# A minibinder against a Rubellimicrobium rubrum phosphoesterase

The surface that the binder covers on this phosphoesterase from Rubellimicrobium rubrum combines short helical segments, loops and the edge of a beta sheet. Exposed leucine, phenylalanine and valine side chains form a hydrophobic patch, bordered by arginines and lysines. The 71-residue minibinder meets it with a four-stranded sheet and a helix.

Target sequence: MQSGFRIGVISDTHGLLRPEALEALRGARHIIHAGDIGAPEIIDALRVLAPTTAIRGNIDKAVWASRYRDTESFSMGDMRFHVVHDLAELRFAALGADASVVVSGHSHRPKIEMRGGVLFLNPGSAGPKRFKLPVTVASLWIAPGQLEPEIHHLAV

Starting binder sequence: MIYILNFLFFEDYDDDDPDSIIYALAYDSDTGKYYEIVLSYRDGKFKIEKEEITEEDAKKFKEFFERLFKQ

Co-folded model of the target and the binder:
Amino acid sequence: MQSGFRIGVISDTHGLLRPEALEALRGARHIIHAGDIGAPEIIDALRVLAPTTAIRGNIDKAVWASRYRDTESFSMGDMRFHVVHDLAELRFAALGADASVVVSGHSHRPKIEMRGGVLFLNPGSAGPKRFKLPVTVASLWIAPGQLEPEIHHLAV
Amino acid sequence: MIYILNFLFFEDYDDDDPDSIIYALAYDSDTGKYYEIVLSYRDGKFKIEKEEITEEDAKKFKEFFERLFKQ
């Protein structure tokens, strides 16, 4: 029996927030949106489920998007998070020694990779289906001594 | 003279559309300045971005690289 919590991770909605994505994110203590939001009401809807950190992606250029940053950093539990839409835009020197998780999007390809004690997580795209790519979100289970990511494929 | 001190390779792969990212720490011995260079390959095209960083930031890059080998 563990005292932990879940963070929901979603990206590249491109103006579409699927009911299946909301269901997969249910119960999260916090939600991260890694950019390419597409419409402001998507973040409003996510915030009904949980407190939400969101960043801009490549398509988020309208006036409503000006309230979001291109990157975000924050701590939750004893974990330090960095969120960047395109991993190529990460400044590696800006990762501190205490970095725990880097969340990115852009590629629409879900990926989990541990490098140098840092979890690199791409939740994939929860938006419109692209030919060869699944529709996905991710979650992170955080508890003492545990950081357990999971990719959730949506039935769409 | 520009020296590449360390680099990290990330691959974000699609069967028909591979993407690669290289982060490199560089040092210019003529000026004494450090740089972070990011090379990306997407849709068959390379993009190179170079930004001067402080010596302190260069140390952080190098420390992360060393963590990769400590497992």
């Amino acid at each position: 029996m563990q005292s932990g919590f879940r963070i929901g991770v979603i990206s590249d909605t491109h103006g579409l927030l699927r009911p299946e994505a909301l269901e997969a994110l249910r119960g999260a203590r916090h939600i991260i949106h890694a950019g390419d939001i597409g419409a402001p009401e998507i973040i409003d809807a996510l915030r009904v489920l949980a407190p939400t950190t969101a960043i801009r992606g490549n398509i988020d250029k309208a006036v409503w998007a000006s309230r979001y940053r291109d990157t975000e950093s924050f701590s939750m539990g004893d974990m330090r998070f960095h969120v960047v839409h395109d991993l190529a835009e990460l400044r590696f020197a800006a990762l501190g020694a205490d970095a725990s998780v880097v969340v990115s999007g852009h590629s629409h390809r879900p990926k989990i990779e541990m490098r140098g004690g840092v979890l690199f997580l791409n939740p994939g795209s929860a938006g419109p289906k692209r030919f060869k790519l699944p529709v996905t979100v991710a979650s992170l289970w955080i508890a003492p001594g545990q950081l357990e990511p999971e990719i959730h494929h949506l039935a769409v | 003279m520009i020296y590449i001190l360390n680099f990290l390779f990330f691959e974000d792969y699609d069967d028909d559309d591979p993407d690669s990212i290289i982060y490199a720490l560089a040092y210019d011995s003529d000026t004494g300045k450090y740089y972070e260079i990011v090379l990306s390959y997407r849709d068959g095209k390379f993009k190179i971005e170079k930004e001067e960083i402080t010596e302190e930031d260069a140390k952080k890059f190098k420390e992360f690289f060393e963590r990769l080998f400590k497992q």

All structures and outcomes here are computed, so every statement about binding is a prediction from a modelled interface and not a measurement. Each round makes one replacement in the parent sequence, meaning the best design so far, and is compared with it. The parent sequence stays the same unless a replacement is said to be carried forward.

## The surface around target Phe92

Round 1 tests p.Glu36Pro in the binder's third strand, where the glutamate lies against target Arg91 and Phe92 and hydrogen-bonds to the backbone of Phe92 and Ala93. Predicted affinity falls sharply. The proline variant cannot be placed on the target with confidence. Proline cannot make those side-chain hydrogen bonds and probably also distorts the strand.

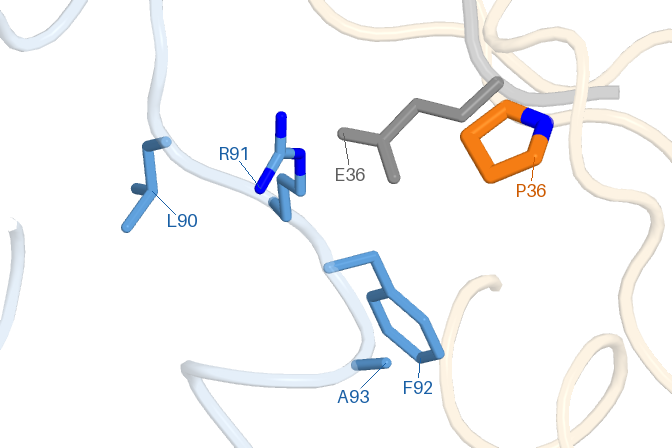
The p.Glu36Pro site beside target Arg91, Phe92 and Ala93, with the old side chain in gray, the new one in orange and target residues in blue. Throughout, dashed lines are the polar contacts of just the one model drawn; the text counts only contacts that most of the models share.

Round 2 introduces p.Phe64Met in the binder's helix, replacing a ring that touches target Phe92, Arg115, Gly116, Val118 and Phe120. The design ranks about level with the parent sequence. Methionine keeps Phe92 and reaches Leu95, while binder Leu68 picks up Phe92 and Val118. A flexible hydrophobic side chain, helped by its neighbor, appears able to stand in for the ring.

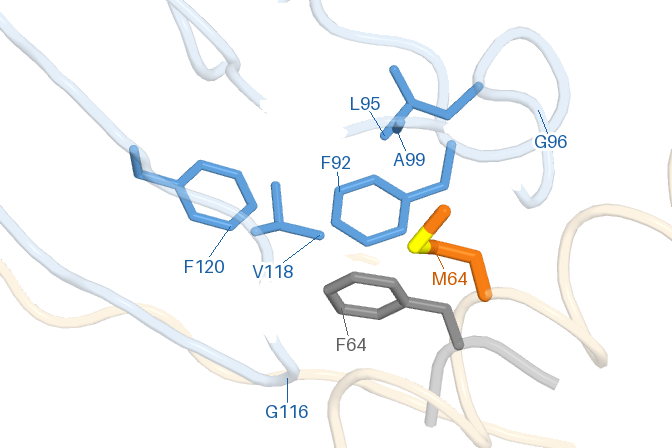
Replacement p.Phe64Met with target Phe92, Leu95, Val118 and Phe120.

In round 3, p.Asp57Gly removes a helix side chain that rests against target Ala93. Predicted affinity rises markedly, and the replacement is carried forward. Glycine only grazes Ala93, which binder Lys60 now contacts. Removing a carboxylate from beside a nonpolar methyl group may relieve crowding or the cost of shedding water, although the small contact changes hardly explain so large a gain.

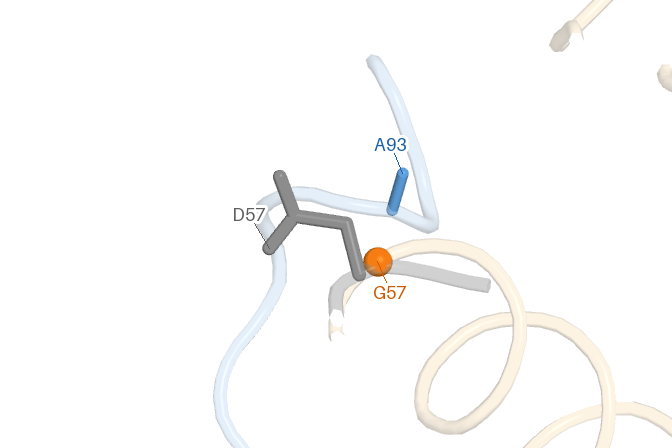
Replacement p.Asp57Gly next to target Ala93.

Round 4 applies p.Glu36Val to the binder glutamate that touches target Arg91 and bonds to the backbone of Phe92 and Ala93. The modelled interaction gets much weaker. Valine makes no lasting target contact, and binder Val38 and Glu49 both lose Arg91. Since valine suits a strand well, the likely cause is the missing reach and hydrogen bonding of glutamate.

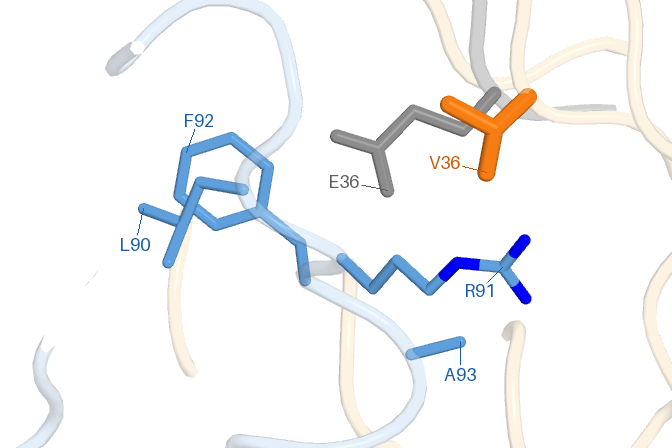
Replacement p.Glu36Val with target Leu90, Arg91, Phe92 and Ala93.

Round 5 makes p.Tyr23Arg in the binder's second strand, where tyrosine hydrogen-bonds to the backbone of target Leu87 and lies against Phe92. The variant ranks lower. Arginine bonds to the backbone of Leu87 and Leu90 and touches Leu90 and Phe92, but it brings positive charge close to target Arg91. Repulsion and the loss of the aromatic ring plausibly outweigh the added contacts.

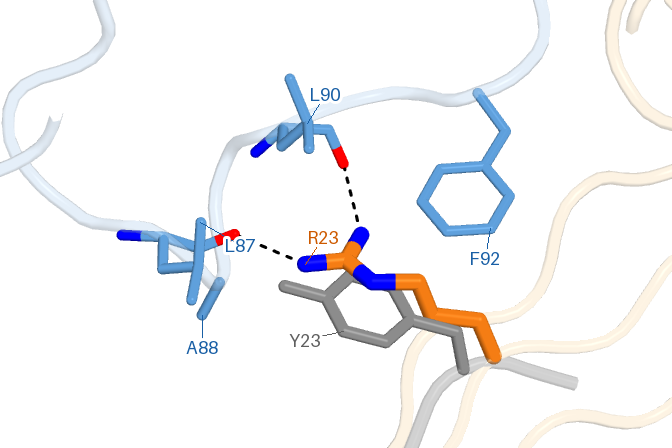
Replacement p.Tyr23Arg among target Leu87, Ala88, Leu90 and Phe92.

In round 6, p.Ile53Met alters a binder loop residue that touches target Ala93. Predicted affinity is much lower. Methionine still reaches Ala93, but binder Lys60 loses it, Val38 loses target Ala88, and Asp17 loses its backbone bond to target Arg109. The stiffer, branched isoleucine may help hold the binder's shape, though the contact at this position does not explain the drop.

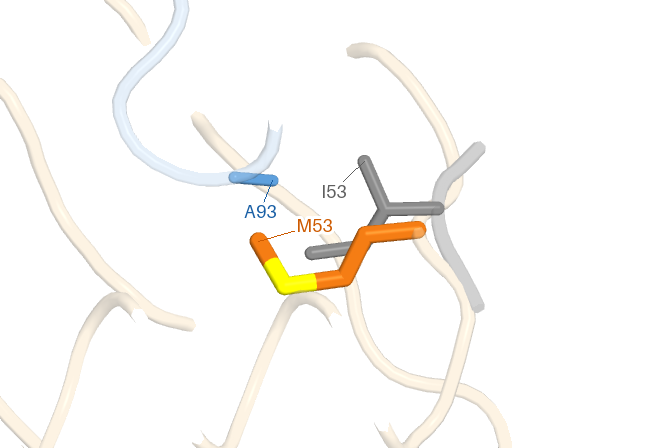
Replacement p.Ile53Met beside target Ala93.

## The binder's first and second strands

Round 7 tests p.Phe10Asp in the first strand, whose ring sits against target Phe92, Arg115 and Phe120. Predicted affinity falls steeply. The binder shifts, with the aspartate forming a salt bridge to target Lys111 while lying near the like-charged Glu113. The backbone bond from binder Glu11 to Lys111 also disappears. A new ion pair is apparently a poor exchange for covering the hydrophobic patch.

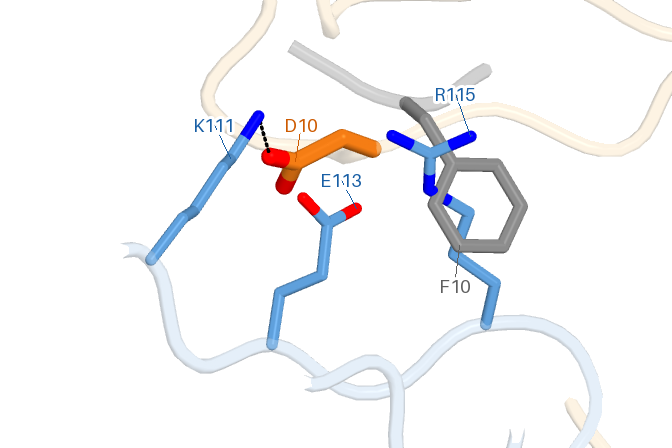
Replacement p.Phe10Asp with target Lys111, Glu113 and Arg115, the old binder being laid onto the new pose.

Round 8 puts the opposite charge, p.Phe10Lys, in place of the same ring against target Phe92, Arg115 and Phe120. The modelled interaction gets weaker. The lysine makes only a backbone hydrogen bond to target Lys111, which binder Glu11 no longer holds. Both charges rank below phenylalanine, suggesting that this site needs nonpolar bulk.

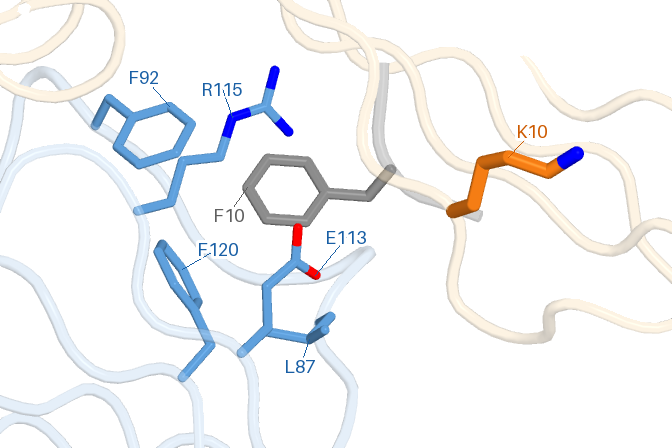
Replacement p.Phe10Lys with target Phe92, Glu113, Arg115 and Phe120.

In round 9, p.Ile21Asn changes a second-strand residue in contact with target Leu87 and Ala88. Predicted affinity is essentially unchanged. Asparagine keeps Ala88 and gives up Leu87, while binder Asp12 gains a hydrogen bond to target Ser107. The lost contact seems either minor or offset elsewhere.

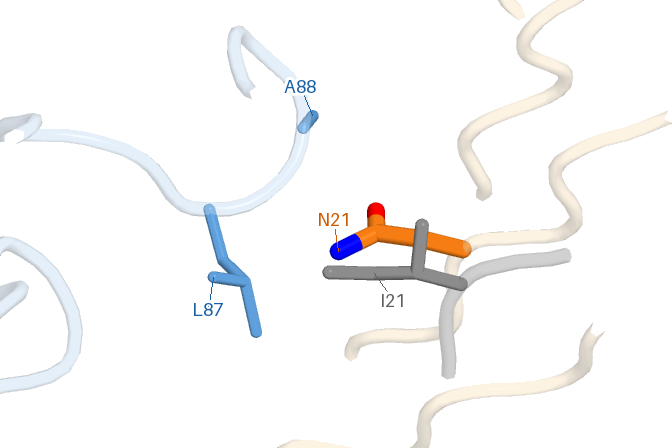
Replacement p.Ile21Asn beside target Leu87 and Ala88.

Round 10 introduces p.Leu8Phe in the first strand, where leucine touches target Phe92. The design ranks higher and becomes the parent sequence, now carrying p.Leu8Phe + p.Asp57Gly. The new ring also meets Phe92, and binder Phe10 regains a contact with target Leu87. The larger aromatic side chain probably fills the hydrophobic cluster more snugly.

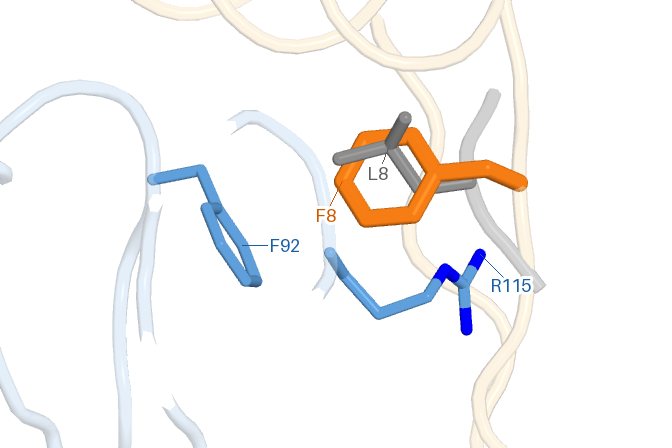
Replacement p.Leu8Phe with target Phe92 and Arg115.

In round 11, p.Tyr23Phe removes the hydroxyl from the binder tyrosine that bonds to the backbone of target Leu87 and touches Phe92. Predicted affinity falls. The ring contacts Leu90 and Phe92, but the hydrogen bond is gone. Arginine kept that bond without the ring and also ranked lower, so the site seems to favor an uncharged aromatic group with a polar tip.

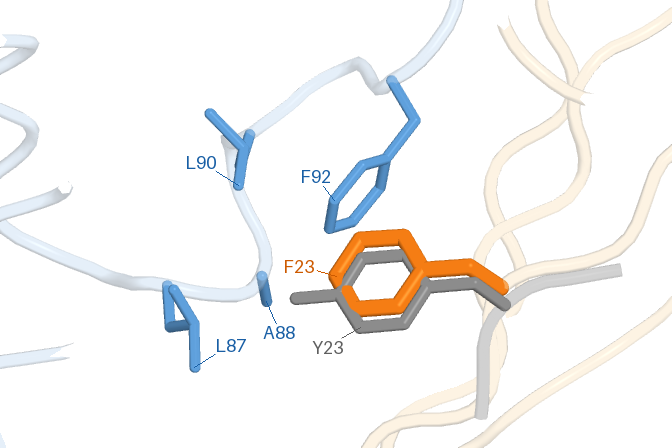
Replacement p.Tyr23Phe among target Leu87, Ala88, Leu90 and Phe92.

## Charged residues at the rim

Round 12 applies p.Glu51Asp in the binder's fourth strand, where glutamate both lies along target Arg91 and forms a salt bridge with it. Predicted affinity is lower. Aspartate keeps the bridge but loses the close packing, and binder Asp12 loses its hold on target Arg109. Side-chain length therefore appears to matter here as well as charge.

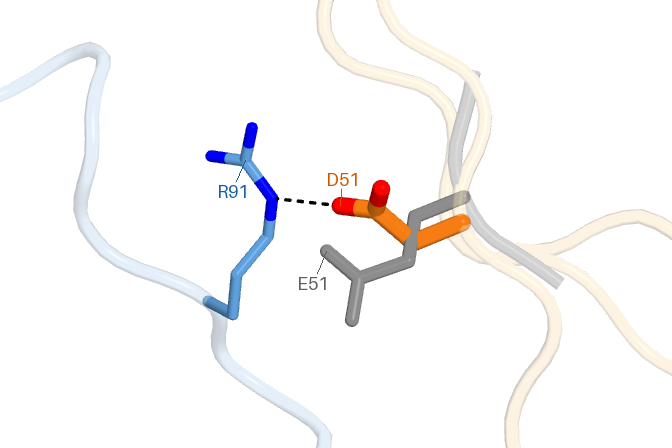
Replacement p.Glu51Asp facing target Arg91.

In round 13, p.Arg42Glu reverses the charge of a third-strand binder residue that forms a salt bridge with target Asp86. The ranking hardly moves. Glutamate sits near the like-charged Asp86, but it touches and hydrogen-bonds to target His106. The original bridge may contribute little, as is common for exposed ion pairs, or the histidine may compensate.

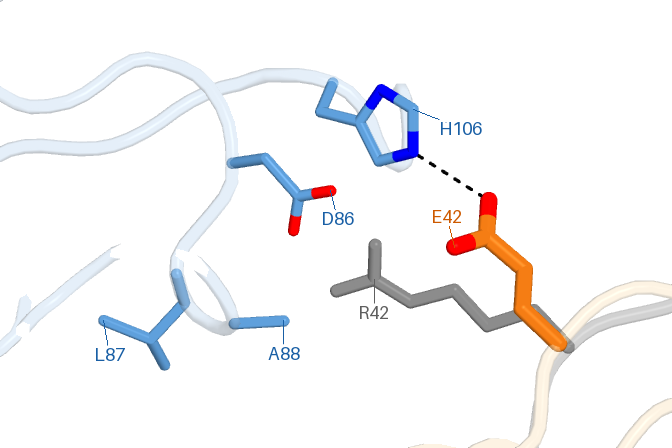
Replacement p.Arg42Glu with target Asp86 and His106.

Round 14 makes p.Asp19Tyr in the binder's second strand, replacing a salt-bridge partner of target Arg109. The modelled interaction stays about as strong. Tyrosine hydrogen-bonds to target Asp86, and binder Tyr13 takes up contact with Arg109, while binder Glu11 loses its backbone bond to target Lys111. These gains and losses seem to cancel.

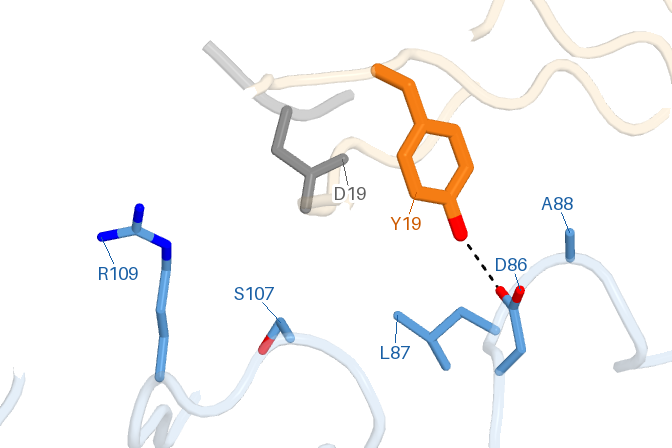
Replacement p.Asp19Tyr with target Asp86, Ser107 and Arg109.

## Contacts from the binder's helix and sheet

Round 15 tests p.Phe64Pro at the helix position that spans target Phe92, Arg115, Gly116, Val118 and Phe120. The variant ranks far lower. Proline holds no persistent target contact, and in the shifted pose binder Phe10 loses Phe92. Unlike methionine, proline offers little hydrophobic reach and tends to break a helix, and either could account for the result.

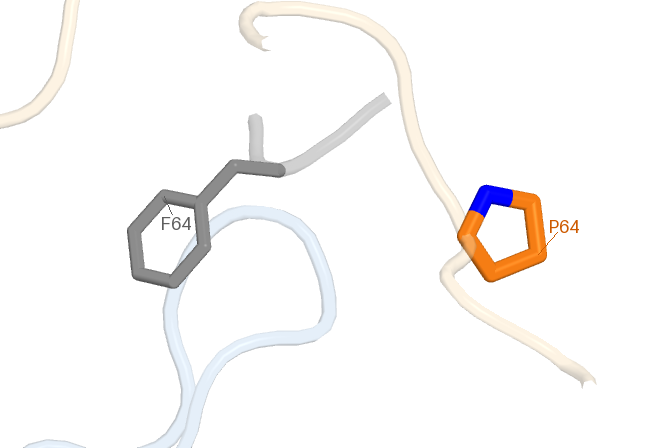
Replacement p.Phe64Pro, with the old binder laid onto the new pose and no target residue near enough to be drawn.

In round 16, p.Val38Leu enlarges a third-strand binder residue that touches target Ala88 and Arg91. Predicted affinity falls a long way. Leucine retains only Ala88, and binder Asp12 and Asp17 each lose contact with target Arg109. The longer side chain may fit this space poorly and disturb how the whole sheet sits.

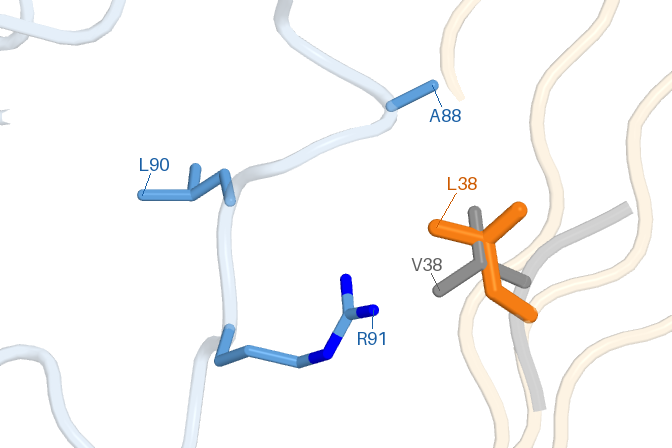
Replacement p.Val38Leu with target Ala88, Leu90 and Arg91.

Round 17 introduces p.Glu36Gln, neutralizing the binder carboxylate that lies by target Arg91 and bonds to the backbone of Phe92 and Ala93. The modelled interaction gets far weaker. Glutamine bonds to the backbone of Leu90 and Phe92 instead and no longer lies against Arg91 or Phe92. Together with proline and valine, this near match in size points to the carboxylate itself, probably as an acceptor for backbone NH groups beside a positive residue.

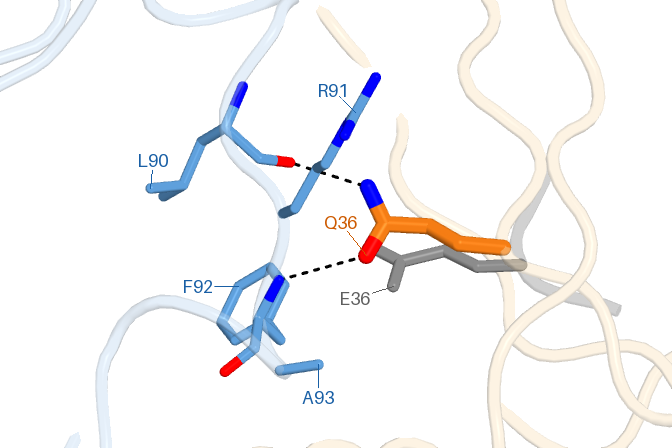
Replacement p.Glu36Gln with target Leu90, Arg91, Phe92 and Ala93.

In round 18, p.Arg42His replaces the binder arginine paired with target Asp86. Predicted affinity holds roughly steady. Histidine gives up the salt bridge, hydrogen-bonds to target His106 and touches both His106 and Ser107. As with glutamate, another polar contact appears to serve equally well.

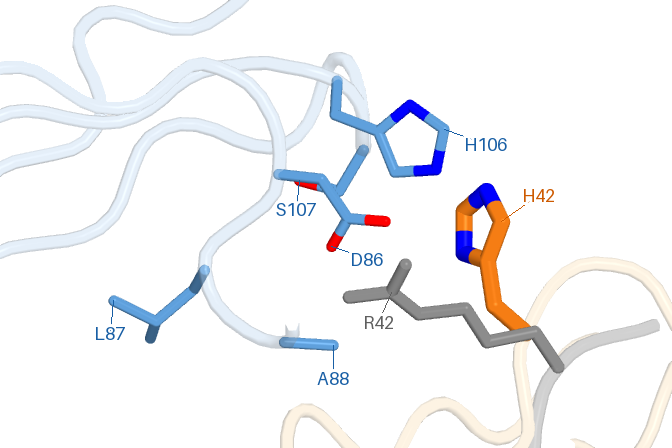
Replacement p.Arg42His with target Asp86, His106 and Ser107.

Round 19 applies p.Asp12Ala in the binder's first strand, where aspartate rests against target Arg109 and forms a salt bridge with it. The design ranks lower. Alanine merely brushes target Lys111. Losing both the charge pairing and the close contact with Arg109 is the likely cause.

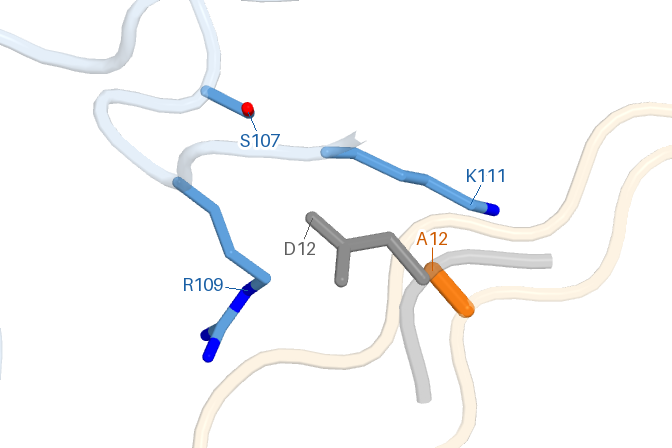
Replacement p.Asp12Ala with target Ser107, Arg109 and Lys111.

## The interface as a whole

The best design carries p.Leu8Phe + p.Asp57Gly. Its predicted affinity is far higher than that of the starting binder, and its interface is modelled with confidence.

Final binder sequence: MIYILNFFFFEDYDDDDPDSIIYALAYDSDTGKYYEIVLSYRDGKFKIEKEEITEEGAKKFKEFFERLFKQ

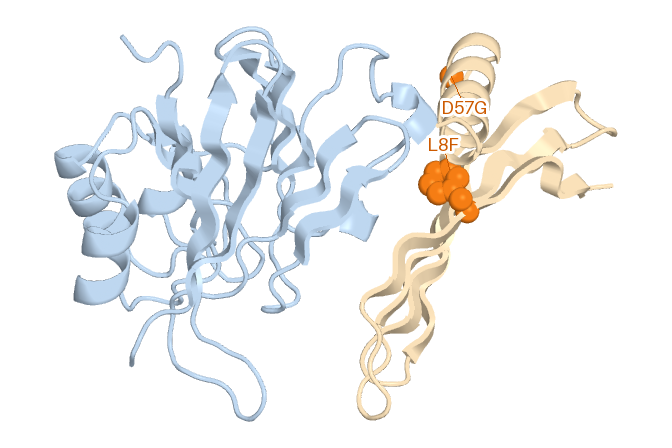
The final complex, with the target in pale blue, the binder in pale orange and the positions changed from the start as orange spheres.

The predictions favor a hydrophobic cluster around target Phe92, with phenylalanine at binder positions 8 and 10 and a large nonpolar residue, phenylalanine or methionine, at 64. Beside it, the first strand makes backbone hydrogen bonds to target Lys111 and Arg115. The target's exposed backbone is best met by binder Tyr23 at Leu87 and by binder Glu36 at Phe92 and Ala93.

The target's arginines favor acidic partners, with binder Glu51 at Arg91 and binder Asp12 at Arg109. Near target Ala88 and Ala93, the preferred binder residues are the branched Val38 and Ile53, with glycine in place of aspartate at 57. Binder positions 19, 21 and 42 tolerate the polar alternatives tried.

The predictions disfavor charge at binder position 10, proline at 36 or 64, and arginine at 23 near target Arg91. They also caution against seemingly conservative changes that remove the carboxylate at 36 or the hydroxyl at 23, shorten 51, or reshape 38 or 53.